The most distinctive feature of this site was an aromatic ring: a phenylalanine near the end of a helix, with methionine, threonine, valine and serine close by and a lysine-containing loop across from it. The target was a phosphopantetheine adenylyltransferase from a Clostridiaceae bacterium, an enzyme of coenzyme A biosynthesis. The binder was a nanobody. Every structure and every outcome below came from computation; nothing was measured at the bench.

Target sequence: MDRLVYSGTFDPFTNGHLDIALRAAKLCSELIILVLNNADKKSLFSFPERLDMIREIVAEQDNIRVDSWPGLLVDYCEKNKVTAIVRGLRSESDFHYERIMAVNNQKMLPECETIFMTASPEYSYISSTMVRTVASFGGNIDHLVPARIASIVADKMKEC

Starting binder sequence: QVQLQESGGGLVQTGGSLRLSCKASGRTDSIGPQAWSRQAPGKQREFVASINVEDGGEYYSGSVKGRFTVSRDNAKETVYLQMNDLKPEDSAVYYCAASVEFPPDDPKKLKPYWGRGTQVTVSS

A model of the two together, with the target as the first chain:
């Protein structure tokens, strides 16, 4: 029927990301969680590490698939016949950035829409940056990321 | 370069209150999440609380939730830690930290800057 993509760097995947993914999966026949590579920036976790973690998190969801793409998001969407891109919004500053990206994507692939989903209130403070920050300060991240990856993330940040 | 200066520490009796301040200076326009940690003698540094500069999101360790409040005055470039109902186990050197935040996925966000610390002593 319809295929949605939820894209991001997910470094790491958080409870905020999971909330959006599960809600988006209810709106479509198949949701693709798409891990994008940011070639200009270093990441905490490698591409394979991020894929493995997300697959573990969503393993029980029949209509969610996890994939990666080194190129343009719109090329993936065209190749895979994606009907819309899902983006999460936590704040007004997110909307400014995401609107610009949505306009550019629409110019390149007019038949693929962008759908914005607001973060649930209990998750609106969570970002990958917050997770990395709390973990780097030695904080407990169990409430910020899915349980299956909490120890992996904490162990990664302890390397000194 | 960001410099952090903590103040407000001191001696207080059990059940008392203290308010710590962390003044940031230097290139403060790129500061993102800020945090408080503490270290008691012979123990590892322990996370206390953090605040996200953009949306004011707060996060607390279980040991202080309900008793401590983190807040930020953006105009003064100052983060506060209000500590209520203090207990002897809260005695420690309290450190302020800040991460430099850039639009998205900047690796520099992985390196916090720390202050020198301020001593809090809670007597029984």
């Amino acid at each position: 029927m319809d295929r949605l993509v939820y894209s991001g760097t997910f470094d790491p995947f958080t409870n905020g990301h999971l909330d959006i993914a599960l809600r988006a999966a209810k709106l479509c026949s198949e949701l693709i969680i798409l891990v994008l590579n940011n070639a200009d920036k270093k990441s905490l976790f490698s591409f394979p590490e991020r894929l493995d973690m997300i697959r573990e998190i969503v393993a029980e969801q029949d209509n969610i698939r996890v994939d990666s793409w080194p190129g343009l998001l719109v090329d993936y969407c065209e190749k895979n016949k994606v009907t819309a891109i899902v983006r999460g919004l936590r704040s007004e500053s997110d909307f400014h950035y995401e609107r610009i990206m949505a306009v550019n994507n629409q110019k390149m692939l007019p038949e693929c829409e962008t759908i914005f989903m607001t973060a649930s209130p209990e998750y609106s403070y969570i970002s990958s940056t917050m997770v990395r920050t709390v973990a780097s300060f030695g904080g407990n991240i169990d409430h910020l990321v899915p349980a299956r990856i909490a120890s992996i993330v904490a162990d990664k940040m302890k390397e000194c | 370069q960001v410099q952090l200066q903590e103040s407000g520490g001191g001696l207080v009796q059990t059940g008392g209150s203290l308010r710590l301040s962390c003044k940031a200076s230097g290139r403060t326009d790129s500061i993102g999440p800020q945090a408080w940690s503490r270290q008691a003698p012979g123990k590892q540094r322990e996370f206390v609380a953090s605040i996200n500069v953009e949306d004011g999101g707060e996060y607390y360790s279980g040991s202080v939730k309900g008793r401590f409040t983190v807040s930020r005055d953006n105009a003064k470039e100052t983060v506060y830690l209000q500590m209520n109902d203090l207990k002897p186990e809260d005695s420690a050197v309290y450190y302020c930290a800040a991460s430099v935040e850039f639009p998205p996925d900047d690796p520099k966000k992985l390196k916090p800057y720390w202050g020198r610390g301020t001593q809090v002593t809670v007597s029984s």

The phenylalanine is target residue F137. Around it lay T129, M130, T133, V134 and S136, with the basic R132 on the same stretch. K42, S43 and L44 formed the facing loop, and M157 sat on another helix. Such a surface offers greasy patches for nonpolar side chains and a few charges for partners of opposite sign. The starting binder had no reliably predicted placement on the target, so its contacts could not be stated. It served as the first template, and each candidate was compared with the template current at the time.

Candidate 1: P33L

The first substitution replaced binder P33, in CDR1, with leucine. No target contact could be assigned to the proline with any confidence. The change was expected to hurt, and the template was kept. L33 had no dependable placement either, so contacts did not explain the result. One possible inference is that the loop lost the stiffness proline provides.

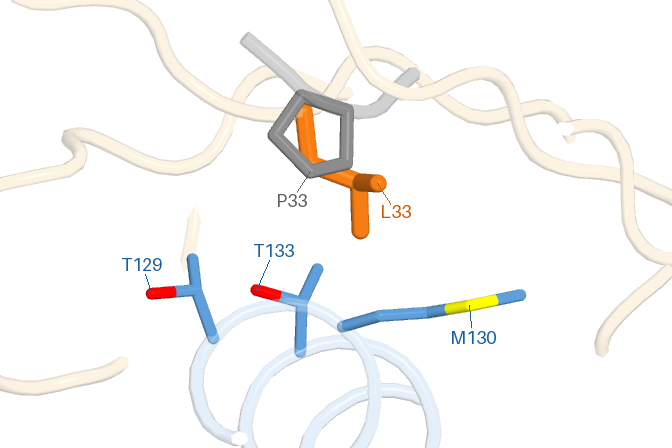
Close-up of P33L, with the old side chain in gray, the new one in orange and target residues T129, M130 and T133 in blue. Each close-up shows one of several predicted models, with close polar atoms joined by dashes; a bond that most other predictions lack is treated as absent in the text.

Candidate 2: Y59L and L110E

Two substitutions were made together: Y59L in CDR2 and L110E in CDR3. Neither original residue had an assignable partner on the target. A predicted loss followed, and the template stayed in place. The new side chains were no better defined. Y59L removed an aromatic ring and a hydroxyl, while L110E put a negative charge where a nonpolar side chain had been; either could have contributed, and the pair cannot be separated.

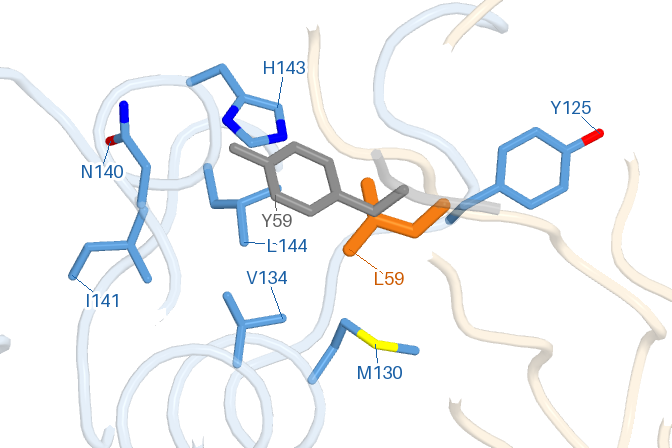
Close-up of Y59L, with target residues including Y125, M130, V134, N140 and L144.

Candidate 3: D105L and D106T

This candidate changed two neighboring acidic residues in CDR3, D105 to leucine and D106 to threonine. What the aspartates touched was unknown, since the template still lacked a trustworthy pose. Together the substitutions were predicted to be damaging and were not carried forward. L105 and T106 gained no identifiable contacts. Both negative charges were gone, which may have weakened attraction to the target's lysines, though no modelled contact confirmed this.

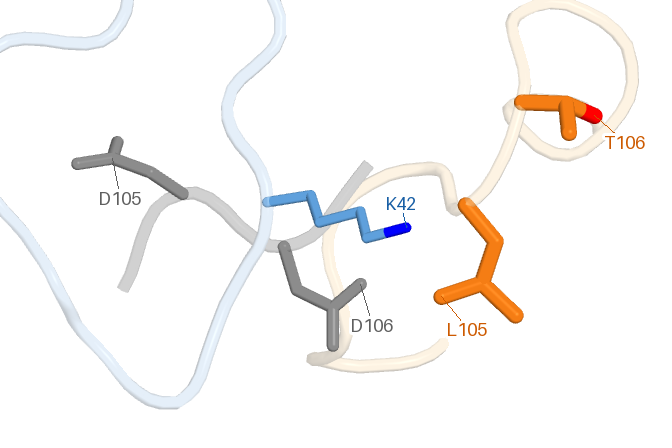
Close-up of D105L and D106T, with the old binder laid onto the new pose and target residue K42 drawn.

Candidate 4: P103D

Binder P103, also in CDR3, became aspartate. The proline's surroundings at the interface were undetermined. The prediction was again a loss, and the template was unchanged. D103 could not be placed reliably. The substitution exchanged a rigid, nonpolar residue for a charged one, and either difference might have mattered.

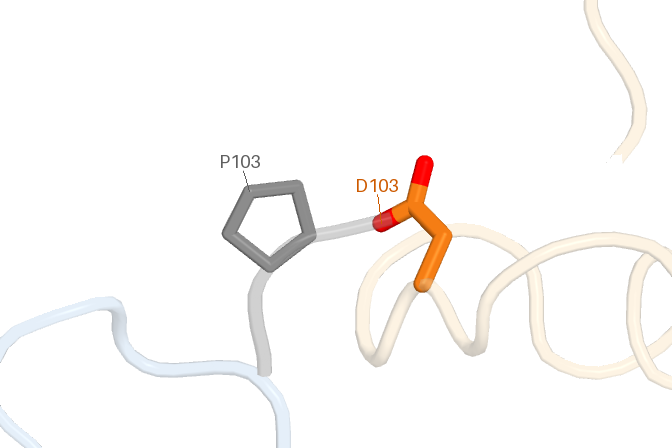
Close-up of P103D, with the old binder laid onto the new pose and no target residue close enough to be drawn.

Candidate 5: A97S

A97, at the start of CDR3, was replaced by serine, a small change that adds a hydroxyl group. The alanine had no established target contact. Even so, the candidate was expected to do worse than the template, which was retained. No clear contact emerged for S97. If this position lies in a nonpolar setting, the added polarity would be a plausible cost.

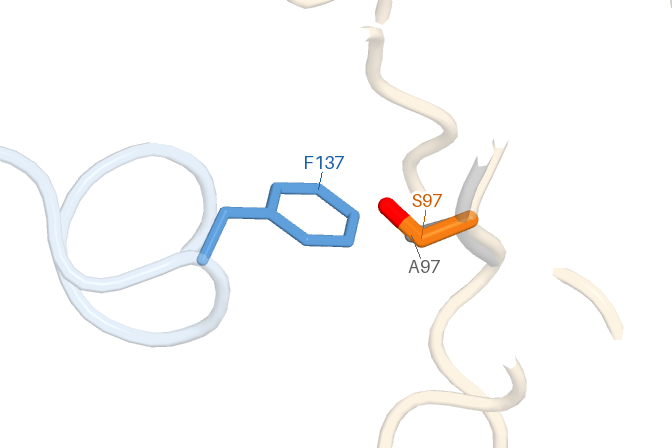
Close-up of A97S, with the old binder laid onto the new pose and target residue F137 drawn.

Candidate 6: S99L

Here S99, two positions further along CDR3, became leucine. Its role at the interface was likewise unresolved. The substitution was predicted to be tolerated, with essentially no change in rank, and the template was not replaced. L99 had no confident contacts to report. Exchanging a small polar side chain for a larger nonpolar one therefore made no evident difference in this background.

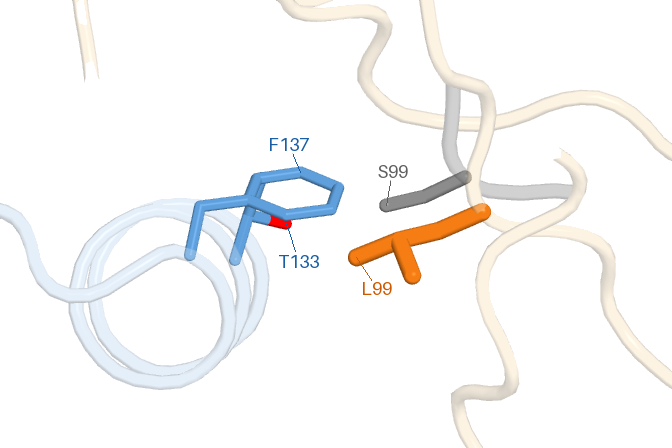
Close-up of S99L, with target residues T133 and F137.

Candidate 7: A98S and P107A

Two CDR3 positions changed at once: A98 to serine and P107 to alanine. Neither had a defined partner beforehand. The pair was expected to hurt, so the template carried on as before. Contacts remained undefined afterward. Added polarity at 98 and lost rigidity at 107 are both possible causes, with nothing to tell them apart.

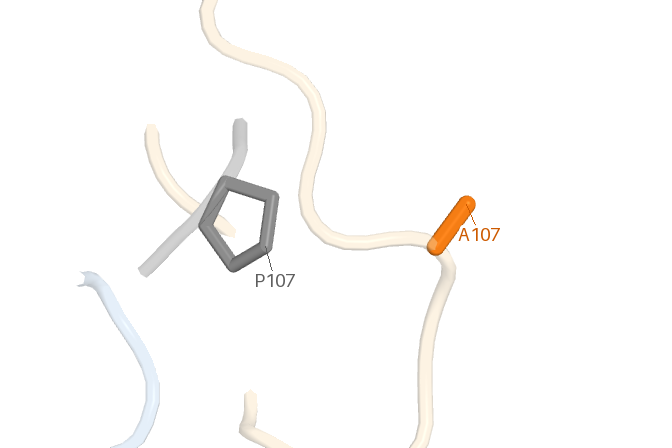
Close-up of P107A, with the old binder laid onto the new pose and no target residue close enough to be drawn.

Candidate 8: P33I and S50D

P33 in CDR1 was changed again, this time to isoleucine, together with S50D in CDR2. Both original residues lacked assignable contacts. The outcome was a predicted loss, and neither substitution was kept. No reliable contacts appeared. The result agreed with the earlier loss for leucine at 33, but the negative charge introduced at 50 could equally have been responsible.

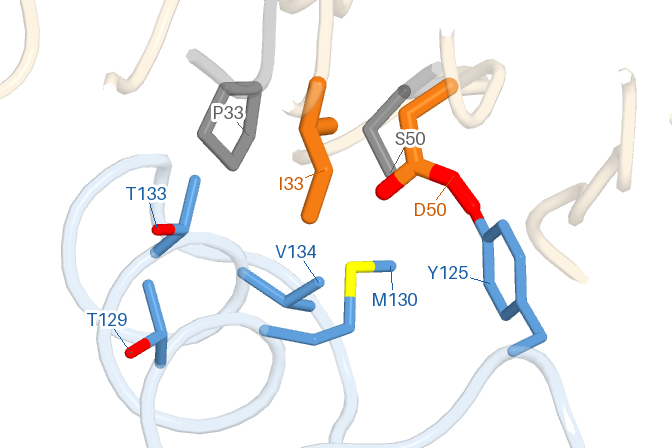
Close-up of P33I and S50D, with target residues Y125, T129, M130, T133 and V134.

Candidate 9: N52I

N52, in CDR2, was replaced by isoleucine. The asparagine had no confidently modelled contact with the target. This substitution was predicted to be advantageous, and the candidate became the new template. I52 was now modelled against T129 and M130 on the target helix. A nonpolar side chain probably suits the methionine better than a polar amide does.

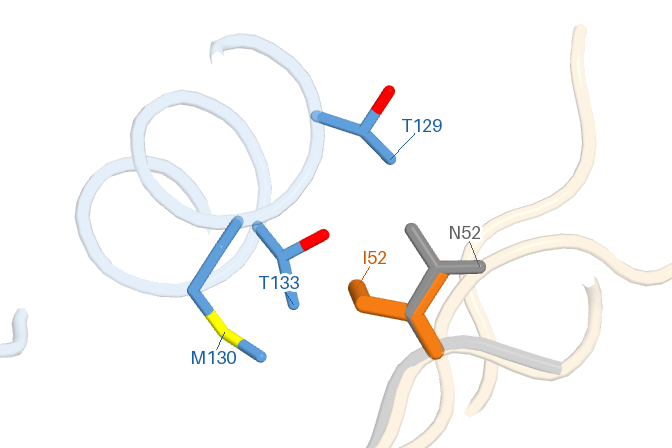
Close-up of N52I, with the old binder laid onto the new pose and target residues T129, M130 and T133.

Candidate 10: K108L

Starting from the template with I52, K108 in CDR3 became leucine. The lysine had made only marginal contact with target S43, L44 and C160. A predicted loss resulted, and K108 was retained. Yet L108 was modelled firmly against K42, S43 and L44, and the neighboring P107 gained contact with K41. The added contacts do not explain the poorer rank; a nonpolar side chain may simply be a poor exchange for a charged one here.

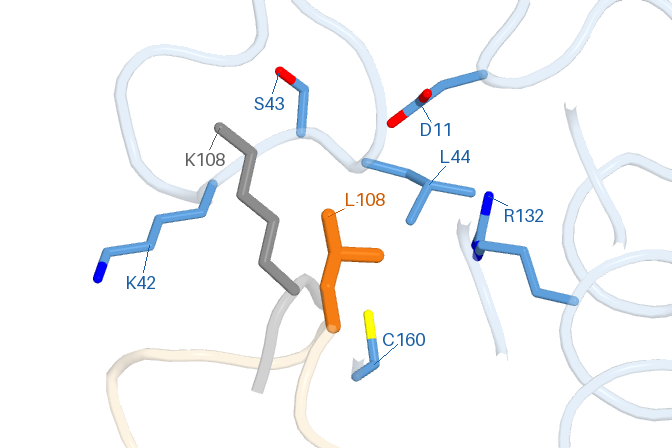
Close-up of K108L, with target residues including K42, S43, L44 and C160.

Candidate 11: I52T and L110G

This candidate combined I52T in CDR2 with L110G in CDR3. In the template, I52 lay against T129 and M130, while L110 made slight contact with M157. The two substitutions together were predicted to be severely damaging, and the template stood. Neither T52 nor G110 had a dependable placement. Both changes removed nonpolar bulk, a likely reason for the large loss, though their shares are unknown.

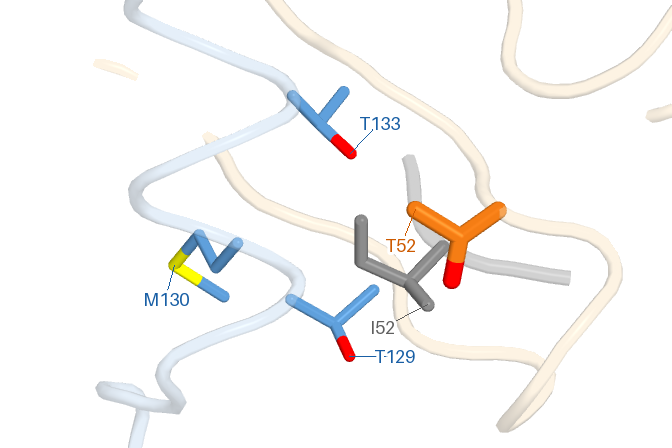
Close-up of I52T, with target residues T129, M130 and T133.

Candidate 12: Q34M

Q34, in CDR1, was changed to methionine. The glutamine had no consistent contact with the target. The substitution was expected to help, and the candidate replaced the template. M34 itself only grazed F137. Elsewhere, P33 now met F137, P107 met L44, and the K108 side chain hydrogen-bonded to the backbone of S43. In exchange, F47 lost V134, I52 lost T129 and W114 lost F137. The benefit may have come more from this rearrangement than from direct contact by M34.

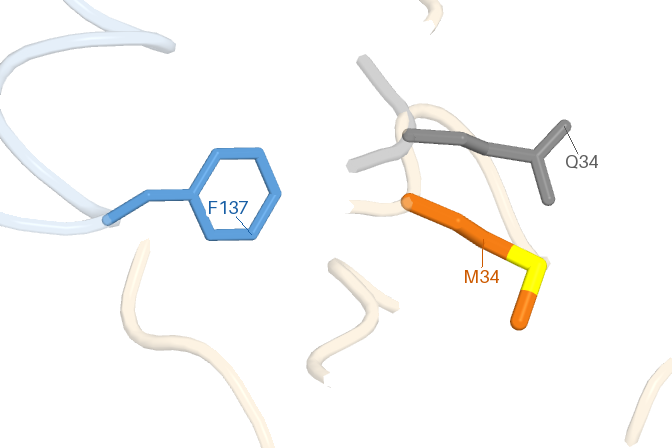
Close-up of Q34M, with target residue F137.

Candidate 13: K108L

The leucine substitution at K108 was tried again, now in the template carrying I52 and M34. Here the lysine side chain hydrogen-bonded to the backbone of S43 and also lay against C160. A large predicted loss followed, and K108 stayed. L108 had no confident contacts. Leucine's side chain cannot form hydrogen bonds, which probably accounts for part of the damage.

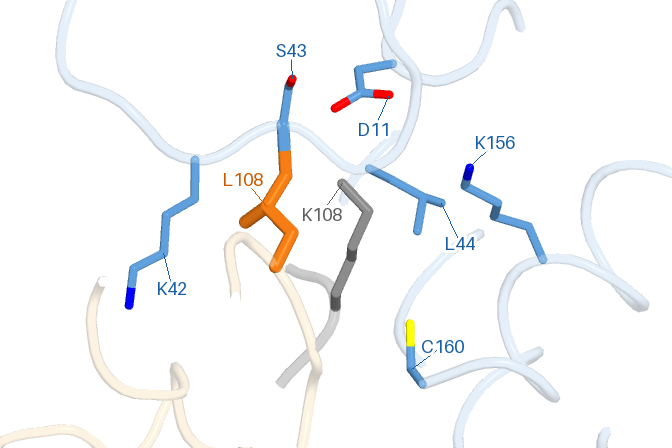
Close-up of K108L, with target residues including K42, S43, L44, K156 and C160.

Candidate 14: P112V

P112, near the end of CDR3, became valine. The proline had rested against S136 and F137. The change was expected to hurt badly, and the template was kept. V112 still reached F137 but not S136. I52 regained T129, S99 met F137 and K108 met L44, while K108 lost its hydrogen bond to S43 and its contact with C160, and L110 lost R132. Giving up proline's rigidity may have disturbed the loop.

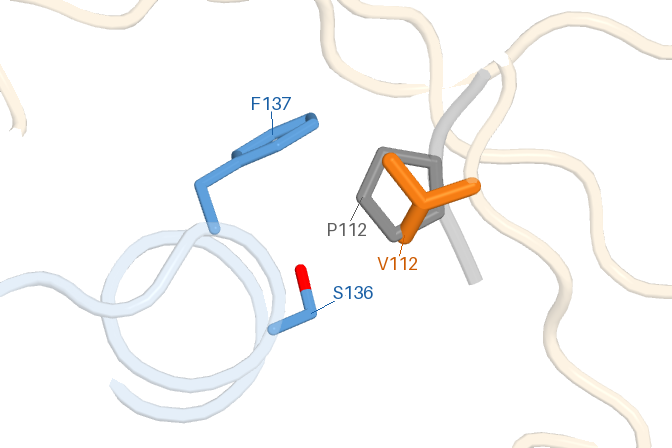
Close-up of P112V, with target residues S136 and F137.

Candidate 15: S99L and L110P

Two CDR3 substitutions were made together: S99L and L110P. Before them, S99 had brushed F137, and L110 had contacted R132, S136 and M157. The pair was predicted to be advantageous, and this candidate became the template. L99 now lay against S136 and F137, while P110 kept only M157. The whole pose shifted: F47 moved from F137 to V134, I52 regained T129, and E101 formed a salt bridge with R132. P33 lost F137, and D105 lost a backbone-to-backbone hydrogen bond with K42. Leucine's larger nonpolar surface plausibly suited F137, but the gain belongs to the pair.

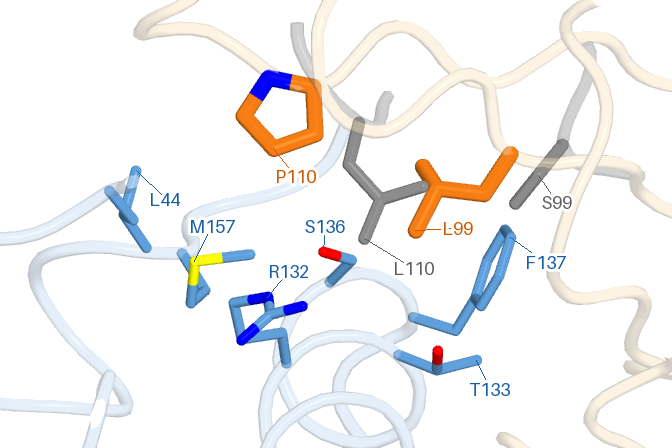
Close-up of S99L and L110P, with target residues including R132, S136, F137 and M157.

Candidate 16: P112V

Valine was tested once more at P112, which in the new template contacted F137. The result was a predicted loss, and P112 remained. V112 touched more of the target, adding S136 and C160 to F137. However, the K108 hydrogen bond to S43 disappeared, as it had with the earlier valine, and W114 lost F137. F47 moved from V134 to F137, and E101 now lay against R132. The losses elsewhere may have outweighed the local gain.

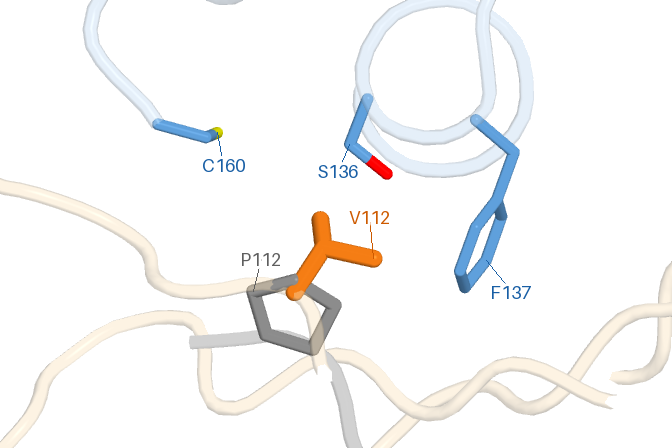
Close-up of P112V, with target residues S136, F137 and C160.

The best design

The strongest prediction belonged to candidate 15, which carried N52I, Q34M, S99L and L110P. It ranked far above the starting binder and, unlike it, had a confidently modelled interface.

Final binder sequence: QVQLQESGGGLVQTGGSLRLSCKASGRTDSIGPMAWSRQAPGKQREFVASIIVEDGGEYYSGSVKGRFTVSRDNAKETVYLQMNDLKPEDSAVYYCAALVEFPPDDPKKPKPYWGRGTQVTVSS

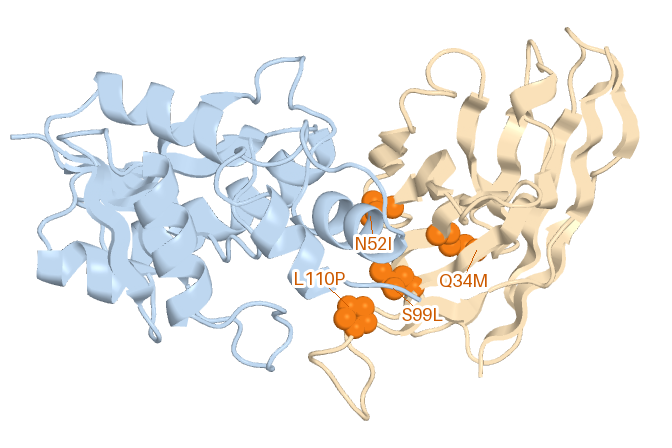
The whole final complex, with the target in pale blue, the binder in pale orange and the side chains that differ from the start shown as orange spheres.

What this target wants from a binder

The predictions favored a nonpolar cluster around target F137, supplied in the final model by A35, A97, L99, P112 and W114. Proline at 112 was preferred to valine in both tests. Leucine at 99 was neutral alone and helped only alongside L110P, so its own value is uncertain.

At position 52, isoleucine was favored over asparagine, facing T129, M130 and T133. Threonine there is best avoided, although it was tested only together with L110G. Y59 contacted Y125, M130, V134 and L144 and hydrogen-bonded to the backbone of N140, which supports keeping a tyrosine.

Charges appeared to matter at the edges. K108 should stay a lysine, since leucine lost twice. D55 paired with R90 and E101 with R132, so acidic residues seem suitable at both positions, though neither was varied. Proline at 33 also looked worth keeping. Above all, the predictions cautioned against judging a substitution by its own contacts alone: L108 and the second V112 both gained local contacts and still ranked worse.